# Mutating a minibinder against ribonuclease VapC

The target was bacterial ribonuclease VapC: MKLVDTSSWVEYLRDRESEAGDTVEVLVLSGEAAWCDITLVELWQGVRGAREKRELAAMEDEIEHVPVDATVWRLASKLALRSREKGLTVPLSDLVIAACAVAHGLELEHCDKHFDALLPLAKAL

The starting minibinder was: SIKEFTKEDLEKLNKTEDKLIDVGIMYKKAKNKEDLKKIHKKYIEALKELFELKKTYKENPKTQEVLKLAMMLRPIIVRIQRIERQN

Predicted structure:
Amino acid sequence: MKLVDTSSWVEYLRDRESEAGDTVEVLVLSGEAAWCDITLVELWQGVRGAREKRELAAMEDEIEHVPVDATVWRLASKLALRSREKGLTVPLSDLVIAACAVAHGLELEHCDKHFDALLPLAKAL
Amino acid sequence: SIKEFTKEDLEKLNKTEDKLIDVGIMYKKAKNKEDLKKIHKKYIEALKELFELKKTYKENPKTQEVLKLAMMLRPIIVRIQRIERQN
Repeated sequence: MKLVDTSSWVEYLRDRESEAGDTVEVLVLSGEAAWCDITLVELWQGVRGAREKRELAAMEDEIEHVPVDATVWRLASKLALRSREKGLTVPLSDLVIAACAVAHGLELEHCDKHFDALLPLAKAL
Repeated sequence: SIKEFTKEDLEKLNKTEDKLIDVGIMYKKAKNKEDLKKIHKKYIEALKELFELKKTYKENPKTQEVLKLAMMLRPIIVRIQRIERQN
């Protein structure tokens, strides 16, 4: 099971025929795709019309939800401080998503370069 | 445009299709979680092979037939994953 970031979900939902979109499609078809609720909120915020709305609604029942629990929030707080110490400016959502992946021992599927720096920092904490 | 399979790539597609057929057969015979893990792994392997071929042969009807088979098997995989998550 892999946690999938918003950036990769967008590639899948928009039918971009990209490597990122194909990777997510394999994860969905194999039942290995998961998200946390921050990602779901971001996807609803950016949804672009009737097809995407219908697909996203259907996915809510099928895609595994990974909880943003107290452990995730604690790790996200530590990561926020650590990323600032390293001079990284990243969205709050990326901090929570990276912390969620590491706290639950999941690999993260993404196409956002912020995670290249965040994931090693989170794993070291 | 439709790209025709090389002999080698058609053999790969046929082996991938055989793996997907085996998934259905293995599921009917499955007795325990270890059997379900083998089924799930075989499906993932077949999907990865299929999506590699899809890069070149997406519009070829044979590729689309095998993709359709993979989609028809998805309810089995969802059920396996739900069972694997239960304690």

Every structure and binding outcome here is a prediction drawn from a modelled interface, not a measurement.

## Thr16Ser + Gln81His

Thr16Ser + Gln81His was predicted to be strongly beneficial relative to the starting design. Position 16, in binder helix 1, had no steady target contact before or after. In helix 3, Gln81 had hydrogen-bonded to the backbone of target Gly31, whereas His81 only grazed target Val28 and Gly31.

The binder also shifted: its His40 moved a hydrogen bond from the backbone of target Ser30 to that of Leu29, and its Ile44 replaced Leu47 against target Leu29. This new seating may explain the gain, though neither mutation was isolated. The mutant became the template, the design to which further mutations were added and compared.

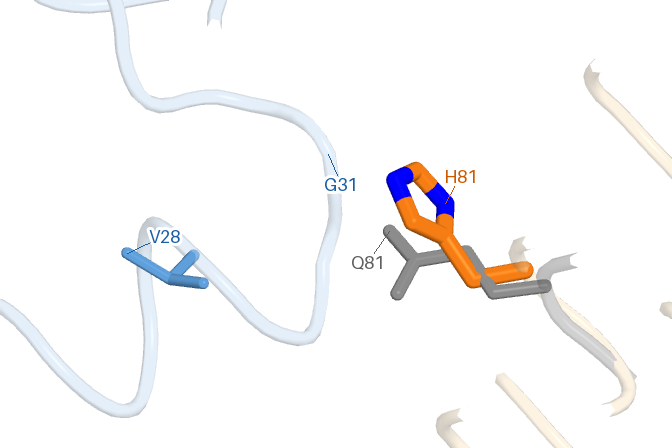
Gln81His near target Val28 and Gly31, with the old binder laid onto the new pose, the old side chain gray, the new one orange and target residues blue. The close-ups each come from a single predicted structure, whose polar contacts are dashed; the description keeps to bonds found in a majority of the models.

## Phe51Asn + Lys55Asp

Phe51Asn + Lys55Asp was predicted to be strongly deleterious. In binder helix 2, Phe51 had covered target Asp22, Glu25 and Val26, while Lys55 lay against target Glu19. The mutant could not be placed reliably, perhaps because it lost a broad ring and brought negative charge to an acidic surface.

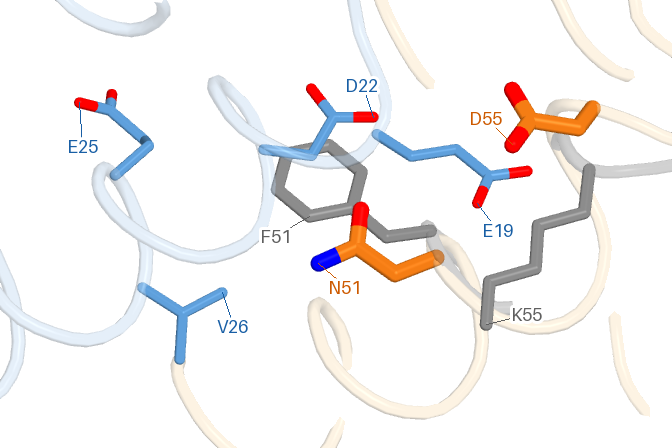
Phe51Asn + Lys55Asp laid onto the template's pose, beside target Glu19, Asp22, Glu25 and Val26.

## Arg74His + Arg85Lys

The prediction for Arg74His + Arg85Lys, both in helix 3, was deleterious. Binder Arg74 had formed a salt bridge with target Glu25. In a shifted pose, His74 instead hydrogen-bonded to target Glu62 and the Leu29 backbone, while position 85 traded target Glu62 for a salt bridge with Glu64. Histidine is mostly uncharged, and the new bonds may not have repaid the lost bridge.

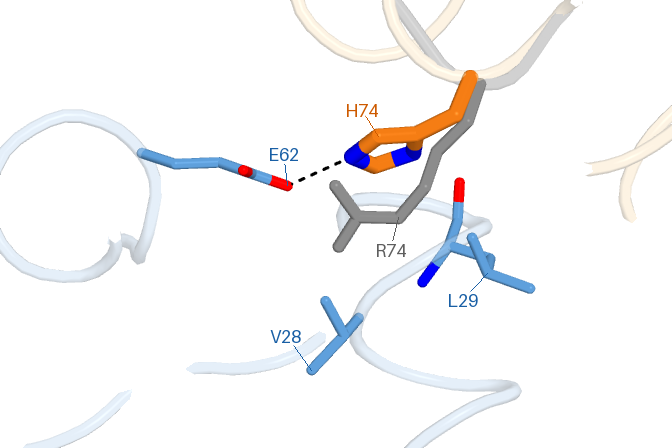
Arg74His near target Val28, Leu29 and Glu62, with the old binder laid onto the new pose.

## Arg82Glu + Arg85Gln

For Arg82Glu + Arg85Gln, a strongly deleterious effect was predicted. Both helix 3 arginines had reached target Glu62, Arg82 faintly and Arg85 through packing and a hydrogen bond to its backbone. No dependable pose emerged. Removing two positive charges and adding a negative one plausibly turned attraction into repulsion.

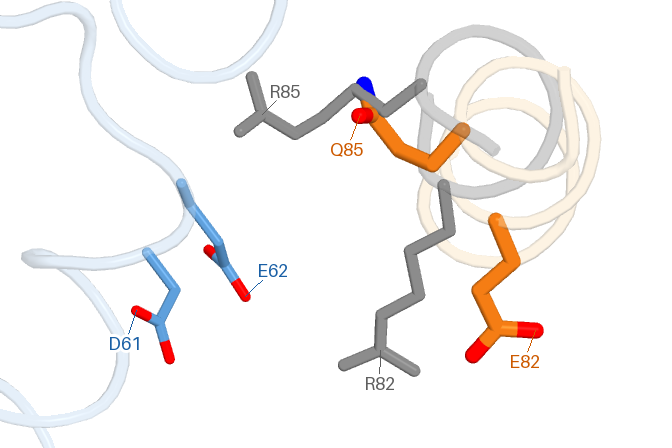
Arg82Glu + Arg85Gln laid onto the template's pose, beside target Asp61 and Glu62.

## Lys29Tyr + His81Met

Lys29Tyr + His81Met was predicted to be beneficial. Binder position 29, in helix 1, made no lasting contact with either side chain. Where His81 had only brushed the target, Met81 packed against target Leu29. Flexible, nonpolar methionine suits a leucine neighbour, making it the likelier contributor, although the mutations were not separated. Both were carried into the new template.

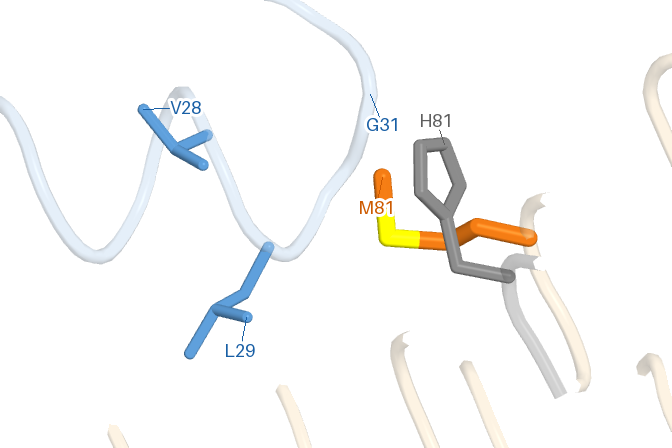
His81Met with target Val28, Leu29 and Gly31.

## Leu47Tyr + Lys58Glu

Leu47Tyr + Lys58Glu came out as strongly deleterious in the prediction. Binder Leu47, in helix 2, had rested on target Val26, and tyrosine reached Glu25 as well. In a binder loop, Lys58 had grazed target Glu17, so Glu58 put two negative charges close together. Repulsion, crowding by the larger ring, or both could account for the loss.

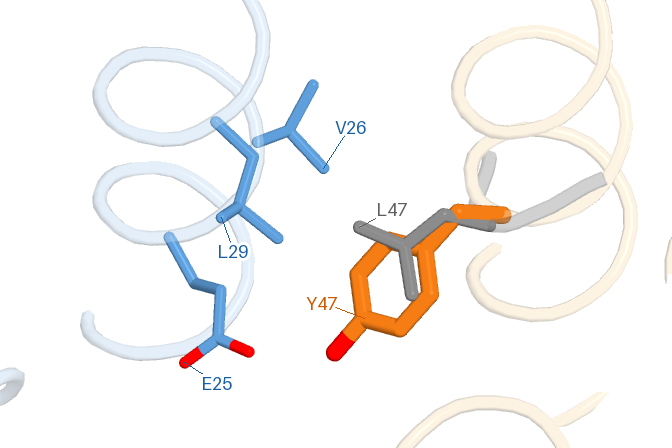
Leu47Tyr with target Glu25, Val26 and Leu29.

## His40Ile + Phe51Arg

His40Ile + Phe51Arg, both in helix 2, was predicted to be strongly deleterious, and its placement was uncertain. Isoleucine's side chain could not supply His40's hydrogen bond to the backbone of target Leu29. Arginine offered a charge complementary to target Asp22 and Glu25, but may have been a poor substitute for a ring that also covered nonpolar Val26.

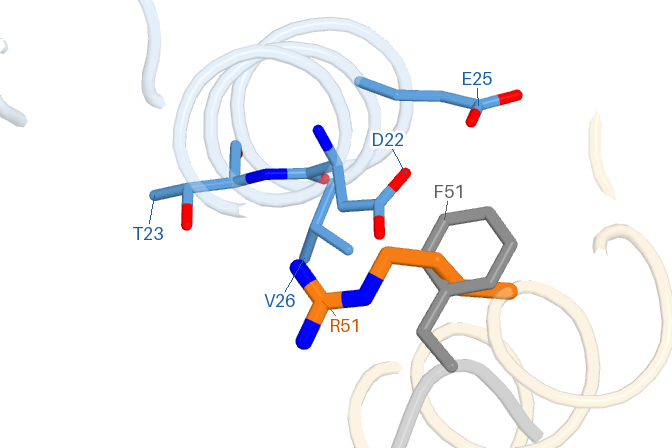
Phe51Arg with target Asp22, Thr23, Glu25 and Val26.

## Ile44Thr + Leu47Val

A strongly deleterious outcome was predicted for Ile44Thr + Leu47Val. In helix 2, Ile44 had touched target Leu29 and Ser30; threonine kept only Ser30, and Val47 scarcely reached target Val26. Binder His40 and Ile77 also lost packing. The smaller side chains probably loosened the hydrophobic centre, despite a new salt bridge from binder Lys48 to target Glu32.

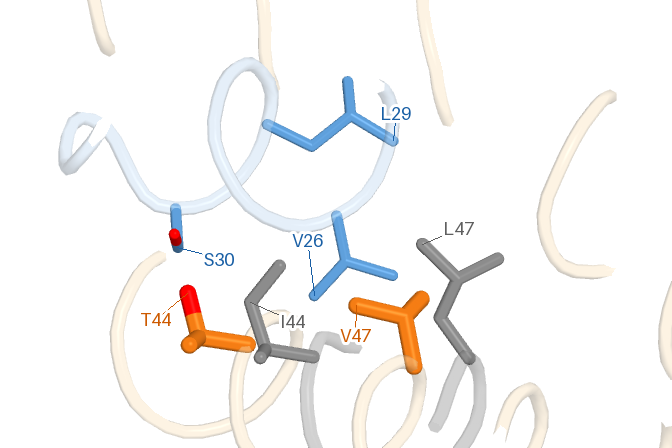
Ile44Thr + Leu47Val with target Val26, Leu29 and Ser30.

## Arg74Ile + Met81Tyr

Arg74Ile + Met81Tyr was predicted to be strongly deleterious. Both original residues had leaned on target Leu29, with Arg74 also bridging to target Glu25. Isoleucine could not form that bridge, and tyrosine's rigid ring may have fitted less readily than methionine, but there was no trustworthy pose to confirm this.

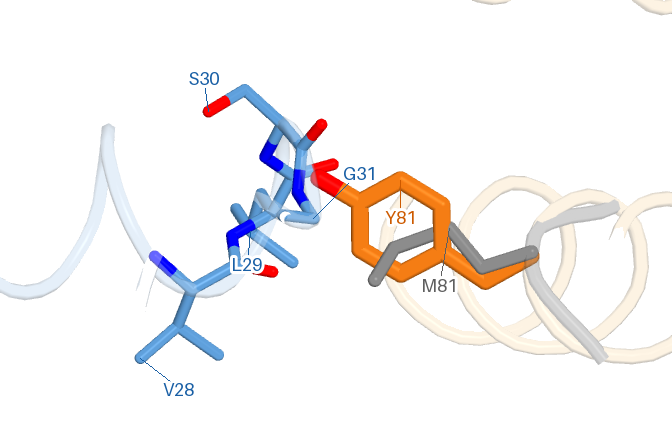
Met81Tyr laid onto the template's pose, beside target Val28, Leu29, Ser30 and Gly31.

## Ile44His + Leu47Arg

With Ile44His + Leu47Arg, the predicted effect was strongly deleterious, and no convincing complex formed. Binder Ile44 and Leu47 had covered target Leu29 and Val26, respectively. Polar and charged groups are costly to bury against such nonpolar side chains, which may explain the result.

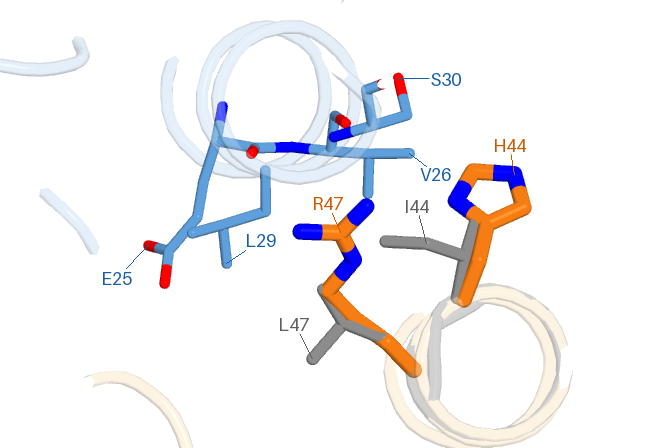
Ile44His + Leu47Arg laid onto the template's pose, beside target Glu25, Val26, Leu29 and Ser30.

## Ile44Val + Arg74Gln

Ile44Val + Arg74Gln was predicted to be deleterious. The binder shifted, and the shorter Val44 lost target Leu29, only skimming Ser30 and Glu32. Gln74 hydrogen-bonded to the backbone of target Leu29 but lacked the salt bridge to Glu25. As with His74, a backbone bond seemed an inadequate replacement for a charge pair, though the lost packing could also have mattered.

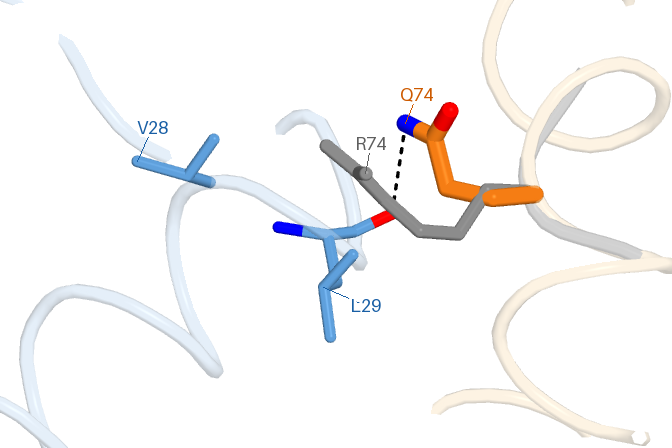
Arg74Gln near target Val28 and Leu29, with the old binder laid onto the new pose.

## Phe51Gly + Lys54Gln

The prediction for Phe51Gly + Lys54Gln was strongly deleterious, with no reliable binding position. Glycine removed the ring spanning target Asp22, Glu25 and Val26 and may have destabilized helix 2. Glutamine removed the charge through which binder Lys54 had paired with target Asp22. Either loss could have been decisive.

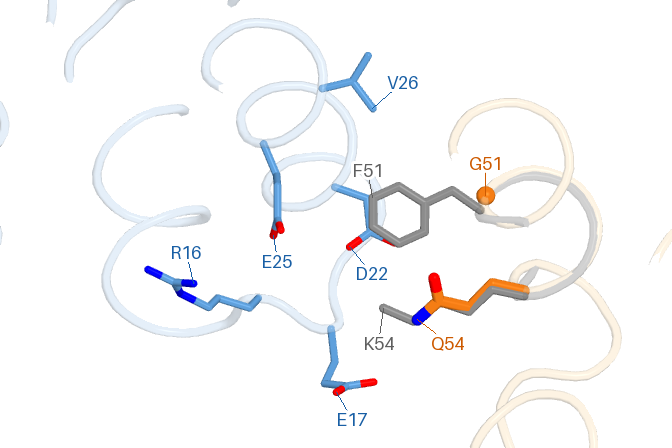
Phe51Gly + Lys54Gln laid onto the template's pose, beside target Arg16, Glu17, Asp22, Glu25 and Val26.

## Ile44Tyr + Arg85Ala

Ile44Tyr + Arg85Ala was predicted to be strongly deleterious, and the pose was left unresolved. Tyrosine may have been too bulky for isoleucine's place against target Leu29 and Ser30. Binder Arg85 had only grazed target Glu62 in this template, but its charge might still have helped.

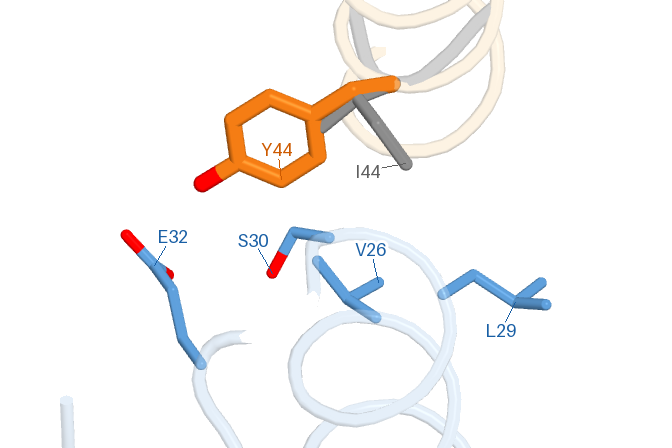
Ile44Tyr laid onto the template's pose, beside target Val26, Leu29, Ser30 and Glu32.

## Lys42Met + Arg74Lys

For Lys42Met + Arg74Lys, a beneficial effect was predicted. Position 42, in helix 2, had no stable target contact in either form. Lys74 kept arginine's salt bridge to target Glu25 and its packing on target Leu29, as suits a positive charge on a long hydrocarbon stem. These unchanged contacts did not explain the gain. The mutant became the template.

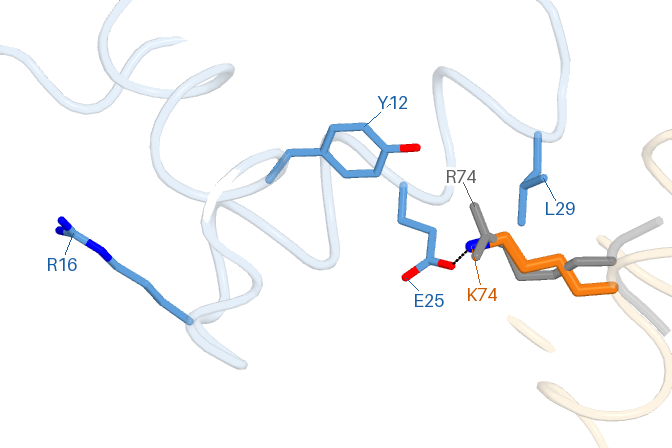
Arg74Lys with target Tyr12, Arg16, Glu25 and Leu29.

## Lys74Arg + Arg85Lys

Lys74Arg + Arg85Lys was predicted to be neutral, so the template was retained. Arg74 kept the contacts with target Glu25 and Leu29 and added a hydrogen bond to target Tyr12. Lys85 only brushed target Asp61 and Glu62, where arginine had packed against Glu62. Either positive residue appeared workable at 74, although opposing effects may have cancelled.

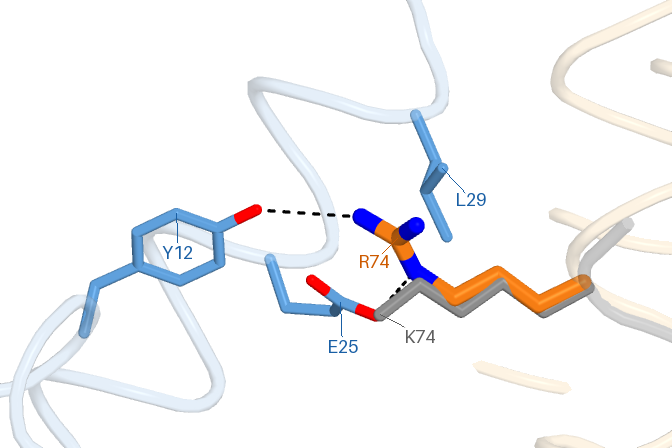
Lys74Arg with target Tyr12, Glu25 and Leu29.

## Leu47Phe + Arg85Glu

Leu47Phe + Arg85Glu gave a strongly deleterious prediction. Phe47 spread beyond target Val26 to Glu25 and Leu29, but binder Phe51 lost its packing on target Glu25, as did Lys54 on target Asp22. Glu85 lost contact with target Glu62. The ring may have displaced its neighbours, and the acid may have been repelled.

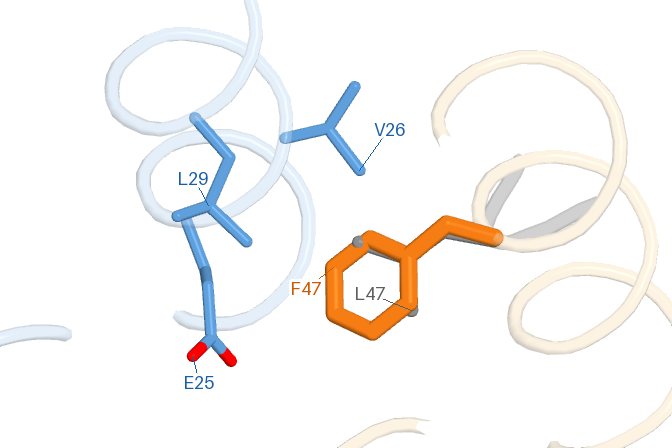
Leu47Phe with target Glu25, Val26 and Leu29.

## Ile44Leu + Arg82Lys

Ile44Leu + Arg82Lys was predicted to be deleterious. Leu44 still met target Leu29 and Ser30, but binder His40 lost its packing on Ser30. Arg82 had formed a salt bridge with target Glu62 in this template, whereas Lys82 hardly reached it. Branching or reach thus seemed to matter even when hydrophobicity and charge were conserved.

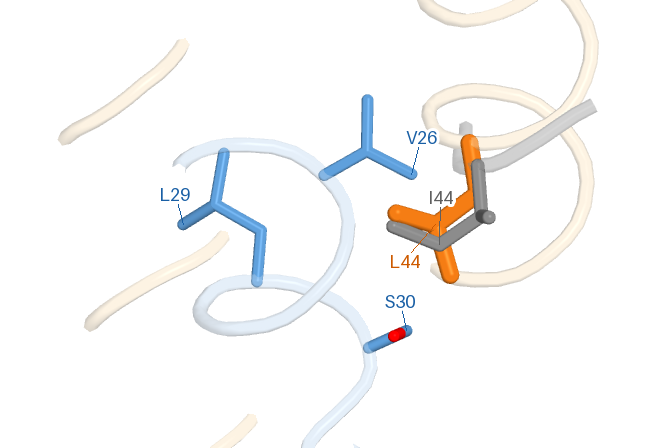
Ile44Leu with target Val26, Leu29 and Ser30.

## The resulting design and what VapC wants

The best design was the template produced by Lys42Met + Arg74Lys. It differed from the start by Thr16Ser + Lys29Tyr + Lys42Met + Arg74Lys + Gln81Met and was predicted to bind far better, with a confidently modelled interface.

Its sequence was: SIKEFTKEDLEKLNKSEDKLIDVGIMYKYAKNKEDLKKIHKMYIEALKELFELKKTYKENPKTQEVLKLAMMLKPIIVRIMRIERQN

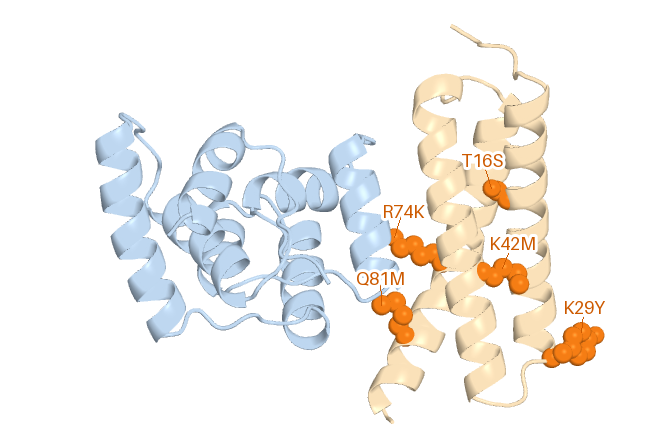
The whole final complex, with the target pale blue, the binder pale orange and side chains that differ from the start as orange spheres.

The predictions favored a closely fitted nonpolar centre over target Val26 and Leu29, built from binder Ile44, Leu47, Phe51, Ile77 and Met81, with His40 hydrogen-bonding to the target backbone. Around it, they favored positive side chains facing the target's acids: Lys54 toward Asp22, Lys55 toward Glu19, lysine or arginine at 74 toward Glu25, and Arg82 and Arg85 toward Glu62.

Because mutations came in pairs, preferences at single positions remain inferences. The predictions disfavored mutants that reshaped binder positions 44 or 47 or made them polar, removed the ring at 51, dropped the charge at 74, or placed acids at 55, 58, 82 or 85.